# Editing a minibinder against a glutathione S-transferase

A phenylalanine on one of the target's helices offers a binder both an aromatic ring to lean on and a backbone to hydrogen-bond with. The target is a glutathione S-transferase from a sulfur-oxidizing endosymbiont of Gigantopelta aegis, and the binder is a 94-residue minibinder. All structures and binding effects here are computed, and only experiments could confirm them.

Target: MNITLYYCAETRADRIRWLLEELNLPYKLNNIDIFSGEGQNKEYLKIHPYGQVPAIDIDGELTYESGAICNILADRFPEKKLSPVVNSQHRAQYEQWMFFTVASLEPPIFQHLLHTFLLPTELRIPEIAQWNLKSYRRVLITLEKIMKISLNKSQTDQLYLLDIGFSCADIMLGSILFWAPEIVSKYPTLYRYSENLKNRKAYQRTILTYC

Starting binder: SQEEKNRRVVLDMIARVLRELRYDLKHEGKTPEAKAFYEEMIEAAKKLQNDVRNSDESAKDLVRKYLEKAEELKKKYPNFDPSRYMNAAEIFLE

The predicted pose of the binder on its target:
């Protein structure tokens, strides 16, 4: 199996690099500096038509969208137990978390970061940044309650989104929570959850390559 | 403890700010004024990082000092906006 990850550190591409490390798979990195505009190069647009990372090439088949890549990779190696088997008891909850992260959790924090950090100063709209911060906090309030209930039922100190253990859902959720520790730290259960994920050796290997 | 948690949060935050400042110095620090702005911002962020590790002063007070320095640099370098290096720190203090 030949795997190439189109990658930029400190982006959504970290989700897939972390997953590849959890799977203990060999892979090559093709570095695309999206912060300098390399994602808009003519050749890269043939790989990712929106000029983003991650994109993955598995034996010549190109795929983008980090959630889709997670499912494709984890489902291919069911013995690694990073996703519940399709049609199994836990698959519905797993998919609920996978879509919750990209559809409900990420958009408000990403829009906040766009309008406070990522966009050129002249394109930033403070009202959009403030509205999205409030929206993110509203999501975190409910998520904190959900996670607190799950922790109280757990027999261990290890808190993961699924009862069966660590999965791609934790990679997706954790990677988003890591973007703003100054916000997440106000939610004690979420902060403990996110900090515990950073203790995984595969995550630590992923961040060791930050120059 | 709450103070121990505060210090860890600030260290995570400022490490990210430092990485971004170093990137921006490399790619946007092309004039002497731009270079000086980014270098002084890096110095301020490094001071916060060092003080959180080594000082008995509270993390919140150290962050306030960092923000005061960033406002000083905004006045010193009026063509440069430090707001992207300040936003997370402002949220931390809320």
């Amino acid at each position: 199996m030949n795997i190439t990850l189109y990658y930029c550190a400190e982006t959504r591409a970290d989700r897939i690099r972390w997953l590849l490390e959890e799977l203990n798979l060999p892979y090559k990195l093709n570095n695309i500096d999206i912060f300098s505009g390399e994602g808009q190069n003519k050749e890269y647009l043939k790989i990712h038509p929106y000029g983003q990372v991650p994109a993955i090439d598995i034996d010549g088949e190109l795929t983008y969208e980090s959630g889709a890549i997670c499912n494709i990779l984890a489902d291919r190696f069911p013995e690694k137990k990073l996703s519940p088997v399709v049609n199994s008891q836990h698959r519905a909850q797993y998919e609920q978390w996978m879509f919750f992260t990209v559809a409900s959790l990420e958009p408000p924090i990403f829009q906040h970061l766009l309008h406070t950090f990522l966009l050129p100063t002249e394109l930033r709209i403070p009202e959009i940044a403030q509205w999205n911060l409030k929206s993110y906090r509203r999501v975190l309030i409910t998520l904190e309650k959900i996670m607190k209930i799950s922790l109280n039922k757990s027999q261990t100190d290890q808190l993961y989104l699924l009862d069966i253990g660590f999965s791609c859902a934790d990679i997706m959720l954790g990677s988003i929570l890591f973007w703003a520790p100054e916000i997440v730290s106000k939610y004690p259960t979420l902060y403990r959850y996110s900090e515990n994920l950073k203790n995984r050796k595969a995550y630590q290997r992923t961040i060791l390559t930050y120059c | 403890s709450q103070e121990e948690k505060n210090r860890r949060v600030v260290l995570d935050m400022i490490a990210r700010v430092l990485r971004e400042l170093r990137y921006d110095l490399k790619h946007e620090g092309k004039t002497p004024e731009a270079k000086a702005f980014y270098e002084e911002m890096i110095e301020a962020a490094k001071k916060l990082q060092n003080d959180v590790r080594n000082s008995d002063e509270s993390a919140k007070d150290l962050v306030r000092k960092y923000l005061e320095k960033a406002e000083e640099l905004k006045k010193k370098y009026p063509n440069f906006d430090p707001s992207r290096y300040m936003n997370a720190a402002e949220i931390f203090l809320e």

That phenylalanine is the target's Phe117. The binder meets the site with helices 1 and 4. Each step edits the running best and is judged against it.

1. K5L: keep or toss? The binder's Lys5, in helix 1, touches the target's Ser185 and Tyr191 and hydrogen-bonds to the Ser185 backbone. Prediction: Either; binding is about the same. Leucine retains only Tyr191, suggesting the hydrogen bond adds little. Lys5 stays.

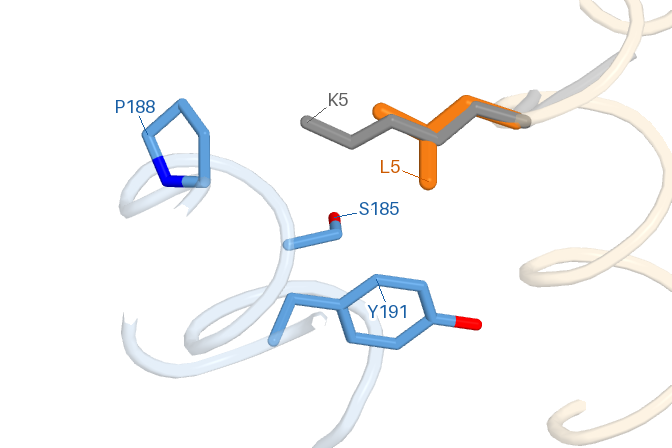
K5L, with the old side chain gray, the new one orange, and target residues Ser185, Pro188 and Tyr191 blue. Each close-up shows one of several predicted models, with close polar atoms joined by dashes; the discussion ignores those that don't recur across predictions.

2. Does R84P help or hurt? Arg84, in binder helix 4, lies against the target's Phe117 and bonds to its backbone, close to the positive Arg124. Prediction: It helps. Proline only grazes these residues, but removing the repulsion may let the binder settle differently. Binder Arg8, Met13 and Arg16 gain target contacts, while Val9 and Tyr23 lose some. R84P carries forward.

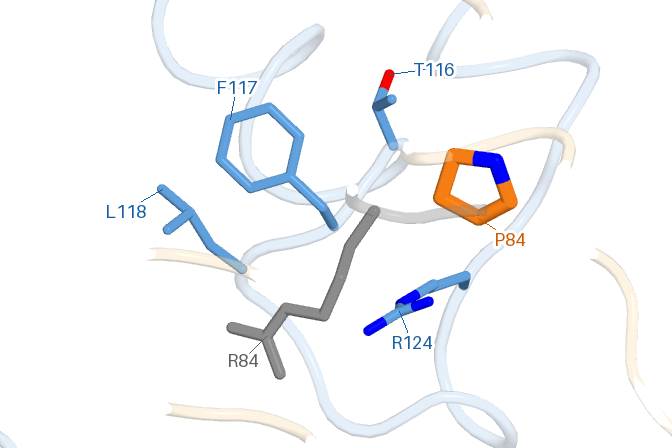
R84P beside target Thr116, Phe117, Leu118 and Arg124.

3. Is P84M beneficial, detrimental or neutral? Pro84 just brushes the target's Thr116, Phe117 and Arg124. Prediction: Strongly detrimental. Methionine reaches Phe117 and Arg124, but binder Ile91 loses its backbone bond to target Lys186. The longer side chain may shift helix 4 in this setting.

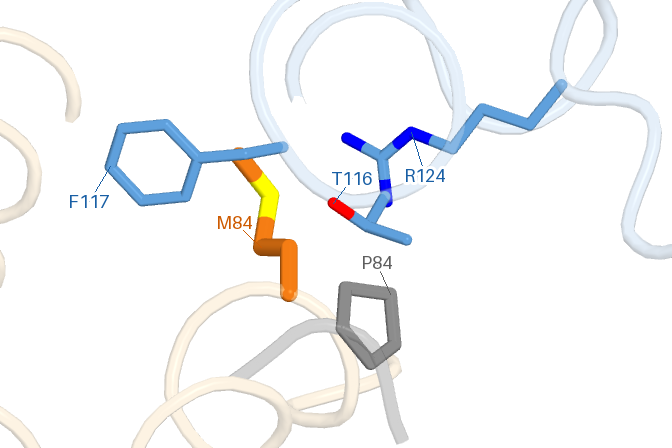
P84M with target Thr116, Phe117 and Arg124.

4. Is the E20L, I91Q variant predicted to bind more strongly? Glu20, in helix 1, touches target Phe117, while Ile91, in helix 4, rests on Leu133, Glu182 and Ile183. Prediction: No, much more weakly. Leu20 keeps Phe117, but Gln91 loses Leu133 and the Lys186 backbone bond. A polar amide probably suits this greasy patch poorly, though either edit could be responsible.

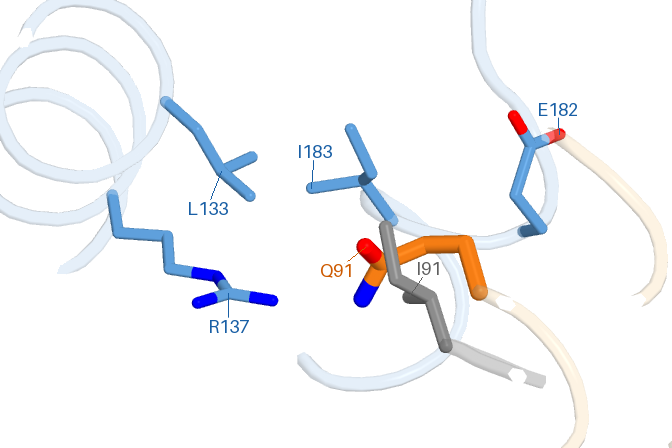
I91Q among target Leu133, Arg137, Glu182 and Ile183.

5. Tighter or looser after R19K and Y23R? In helix 1, Arg19 forms a salt bridge with target Glu10, and Tyr23 leans on Phe35. Prediction: Tighter. Lysine preserves the bridge, and Arg23 trades Phe35 for a hydrogen bond to the Leu118 backbone. That bond may help, but the edits are not tested separately. Both carry forward.

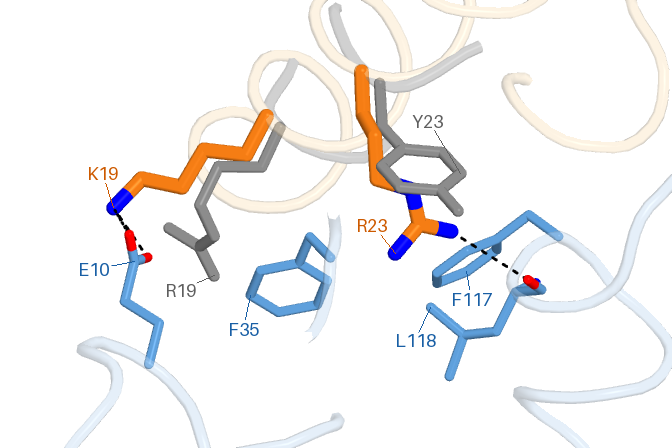
Y23R and R19K with target Glu10, Phe35, Phe117 and Leu118.

6. R8I with K19S: keep or toss? Arg8, in helix 1, pairs with target Glu195, and Lys19 with Glu10. Prediction: Toss; binding worsens. Ile8 hardly reaches Tyr191 or Glu195, and Ser19 offers Glu10 only a hydrogen bond. Losing the salt bridges is the likely cost.

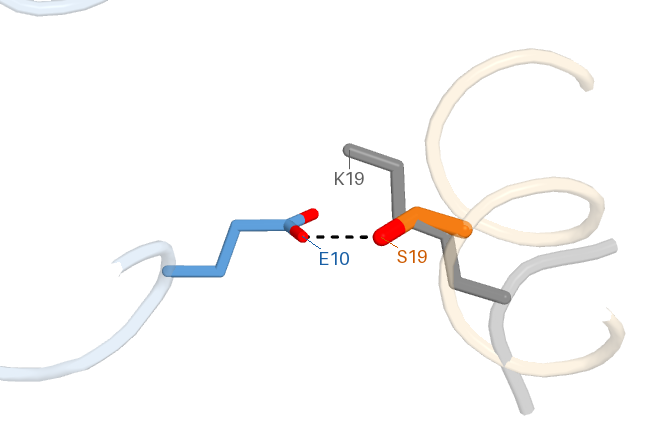
K19S next to target Glu10.

7. Does P84R help or hurt now? Pro84 still only skims target Thr116, Phe117 and Arg124. Prediction: It hurts badly. Arginine regains the Phe117 backbone bond, along with the repulsion from Arg124. Binder Met13, Ile91 and Phe92 all lose contacts, suggesting that this version of the binder accommodates it poorly.

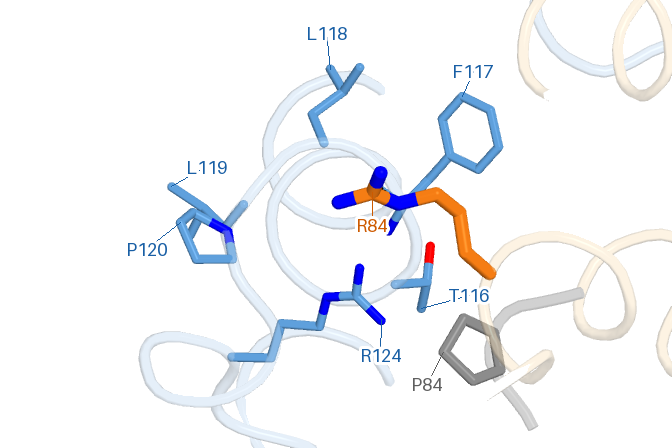
P84R beside target Thr116 through Pro120, and Arg124.

8. Are V9F and E20K together beneficial, detrimental or neutral? Val9, in helix 1, nestles against target Pro181, Ser185 and Tyr191, and Glu20 touches Phe117. Prediction: Strongly detrimental. No reliable bound structure emerges. Phenylalanine may be too large for valine's niche, but the charge reversal cannot be ruled out.

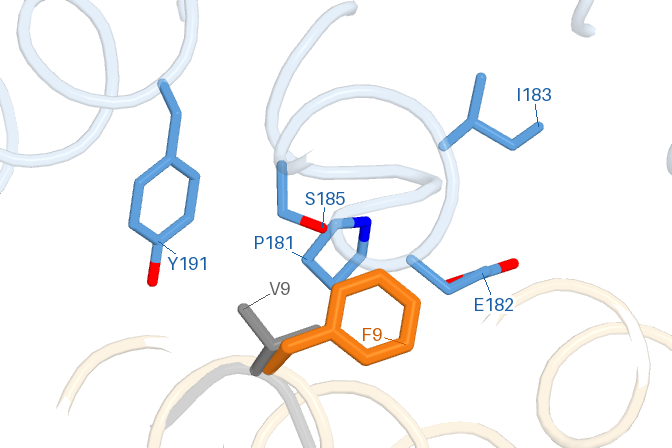
V9F, overlaid on the earlier pose, with target Pro181, Glu182, Ile183, Ser185 and Tyr191.

9. Is the R8E variant predicted to bind more strongly? Arg8 forms a salt bridge with target Glu195. Prediction: No, more weakly. Glu8 puts a negative charge beside Glu195, presumably turning attraction into repulsion.

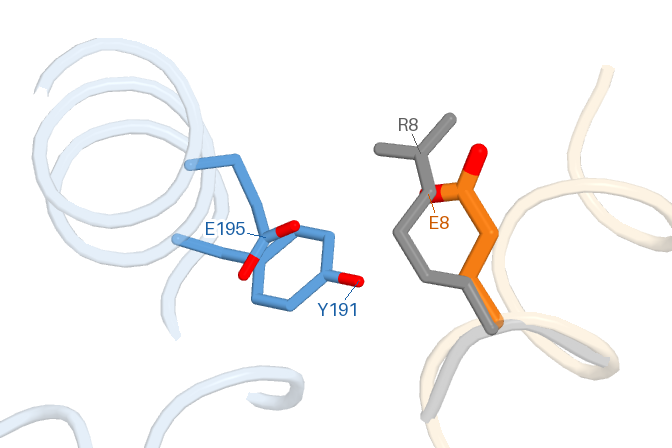
R8E near target Tyr191 and Glu195.

10. Tighter or looser after R16K, K19E and E94Q? Arg16, in helix 1, touches target Phe117, bonds to the Trp179 backbone and pairs with Glu182. Lys19 pairs with Glu10, and the binder's terminal Glu94 with Arg137. Prediction: Much looser. The complex cannot be modelled with confidence. Glu19 would likely repel Glu10, and Gln94 cannot form a salt bridge, but the blame cannot be divided.

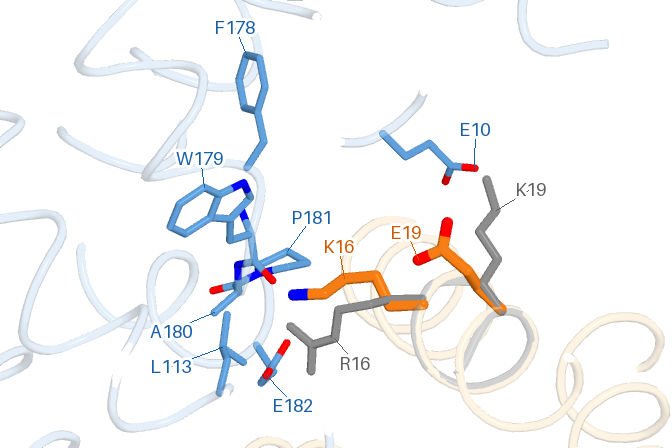
R16K and K19E, overlaid on the earlier pose, with target residues including Glu10, Trp179 and Glu182.

11. E20R: keep or toss? Glu20 sits against target Phe117. Prediction: Either; binding is essentially unchanged. Arginine keeps that contact, while binder Arg16 loses its bridge to Glu182, perhaps because the neighboring arginines repel. Glu20 stays.

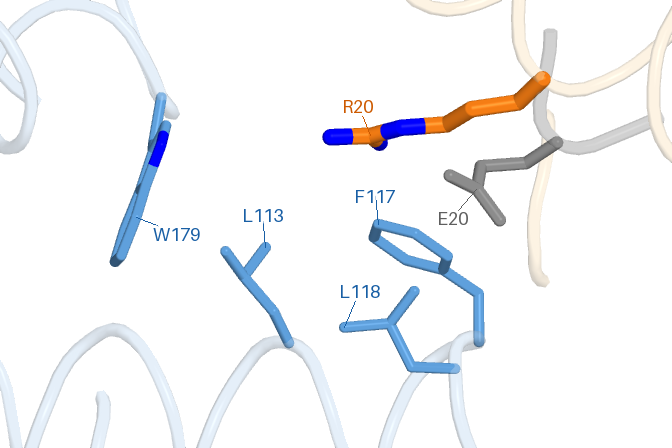
E20R with target Leu113, Phe117, Leu118 and Trp179.

12. Do R16P and P84R together help or hurt? Arg16 engages target Phe117, Trp179 and Glu182, while Pro84 lightly touches Thr116, Phe117 and Arg124. Prediction: Neither. Pro16 gives up nearly all of arginine's contacts, but Arg84 bonds to the backbones of both Phe117 and Leu119. Since P84R alone fared badly, R16P appears to offset it, perhaps by letting the binder reseat. The running best stands.

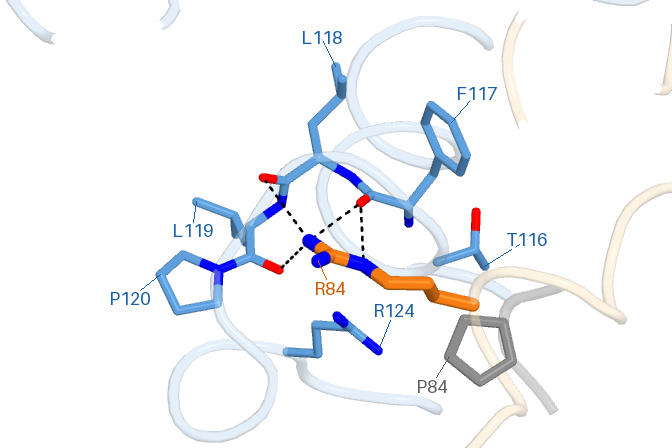
P84R in the double variant, with target Phe117, Leu119 and Arg124 among its neighbors.

13. Are R16P, E20R and P84R together beneficial, detrimental or neutral? Arg16, Glu20 and Pro84 all border target Phe117, and Arg16 also holds Trp179 and Glu182. Prediction: Beneficial. Arg20 now bonds to the Phe117 backbone, Arg84 keeps the bonds seen in step 12, and binder Ser83 bonds to target Arg124. Only E20R separates this variant from step 12, so it helps here, possibly because Arg16 no longer crowds it. All three edits carry forward.

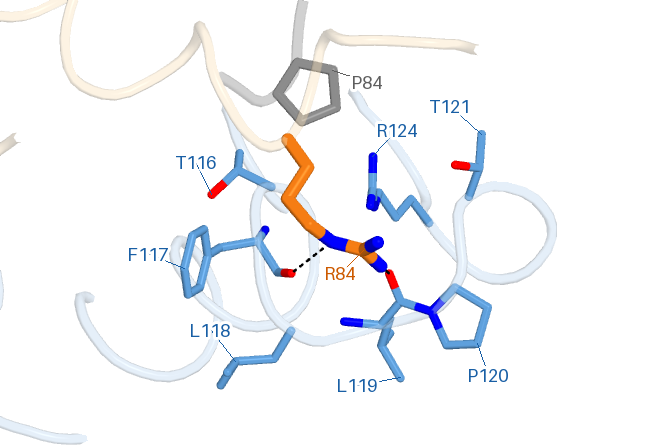
P84R in the triple variant, with target Thr116 through Thr121, and Arg124.

14. Is the K19H, D81Q, R84F variant predicted to bind more strongly? Lys19 pairs with target Glu10, Asp81 in a binder loop grazes Thr121, and Arg84 bonds to the Phe117 and Leu119 backbones. Prediction: No, far more weakly. His19 keeps only a hydrogen bond to Glu10, and Gln81 makes no lasting contact. Phe84 touches Thr116, Thr121 and Arg124, but its ring cannot replace arginine's hydrogen bonds, and Ser83 lets go of Arg124. These polar losses probably add up.

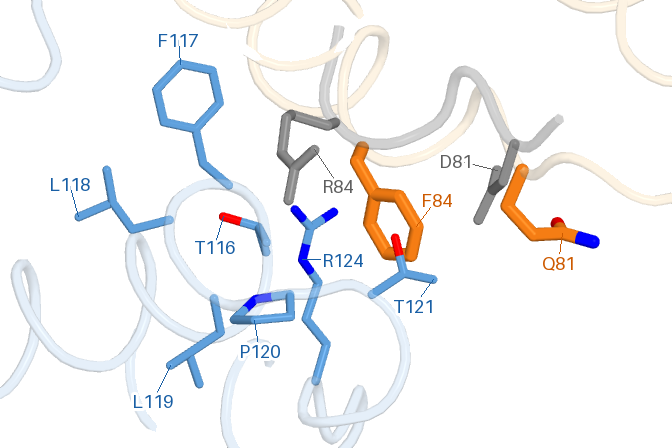
R84F and D81Q near target Thr116 through Thr121, and Arg124.

15. Tighter or looser after N87I? Asn87, in helix 4, hydrogen-bonds to target His112 and touches Thr116. Prediction: Neither, really. Isoleucine keeps only Thr116, so the hydrogen bond seems dispensable. Asn87 stays.

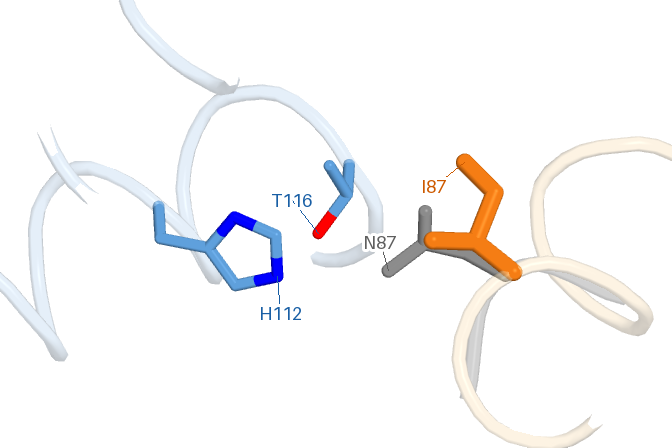
N87I with target His112 and Thr116.

The best design comes from step 13 and is predicted to bind far better than the start. It carries R16P, R19K, E20R and Y23R, with Arg84 restored. In its confidently modelled interface, Arg23 rests on target Phe35.

Final binder: SQEEKNRRVVLDMIAPVLKRLRRDLKHEGKTPEAKAFYEEMIEAAKKLQNDVRNSDESAKDLVRKYLEKAEELKKKYPNFDPSRYMNAAEIFLE

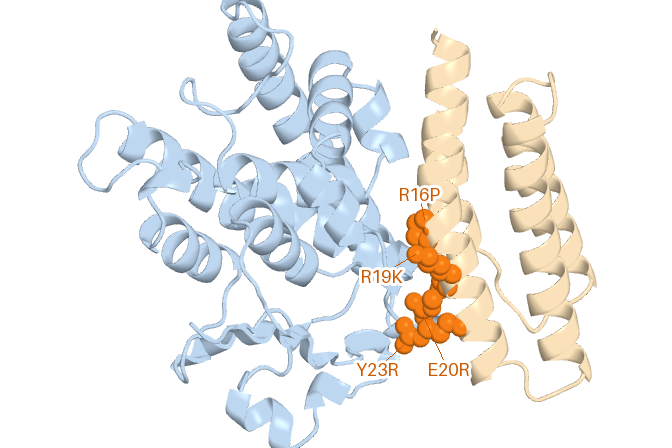
The final complex, with the target pale blue, the binder pale orange and changed side chains as orange spheres.

What does this target want? The predictions favor arginines at binder positions 20 and 84, bonding to the target backbone around Phe117, when accompanied by Pro16. With Arg16 present, proline is the better choice at 84, and methionine or arginine there should be avoided.

They also favor complementary charges: Lys19 facing target Glu10, and a positive rather than negative residue at 8, near Glu195. Binder Asp12 and Glu94 pair with target Lys198 and Arg137, though neither is tested alone. Compact Val9 and hydrophobic Ile91 look worth preserving, while positions 5 and 87 tolerate hydrophobic replacements. Avoid bulk at 9, a polar residue at 91 and loss of the positive charge at 19, bearing in mind that these three cautions come from combined edits.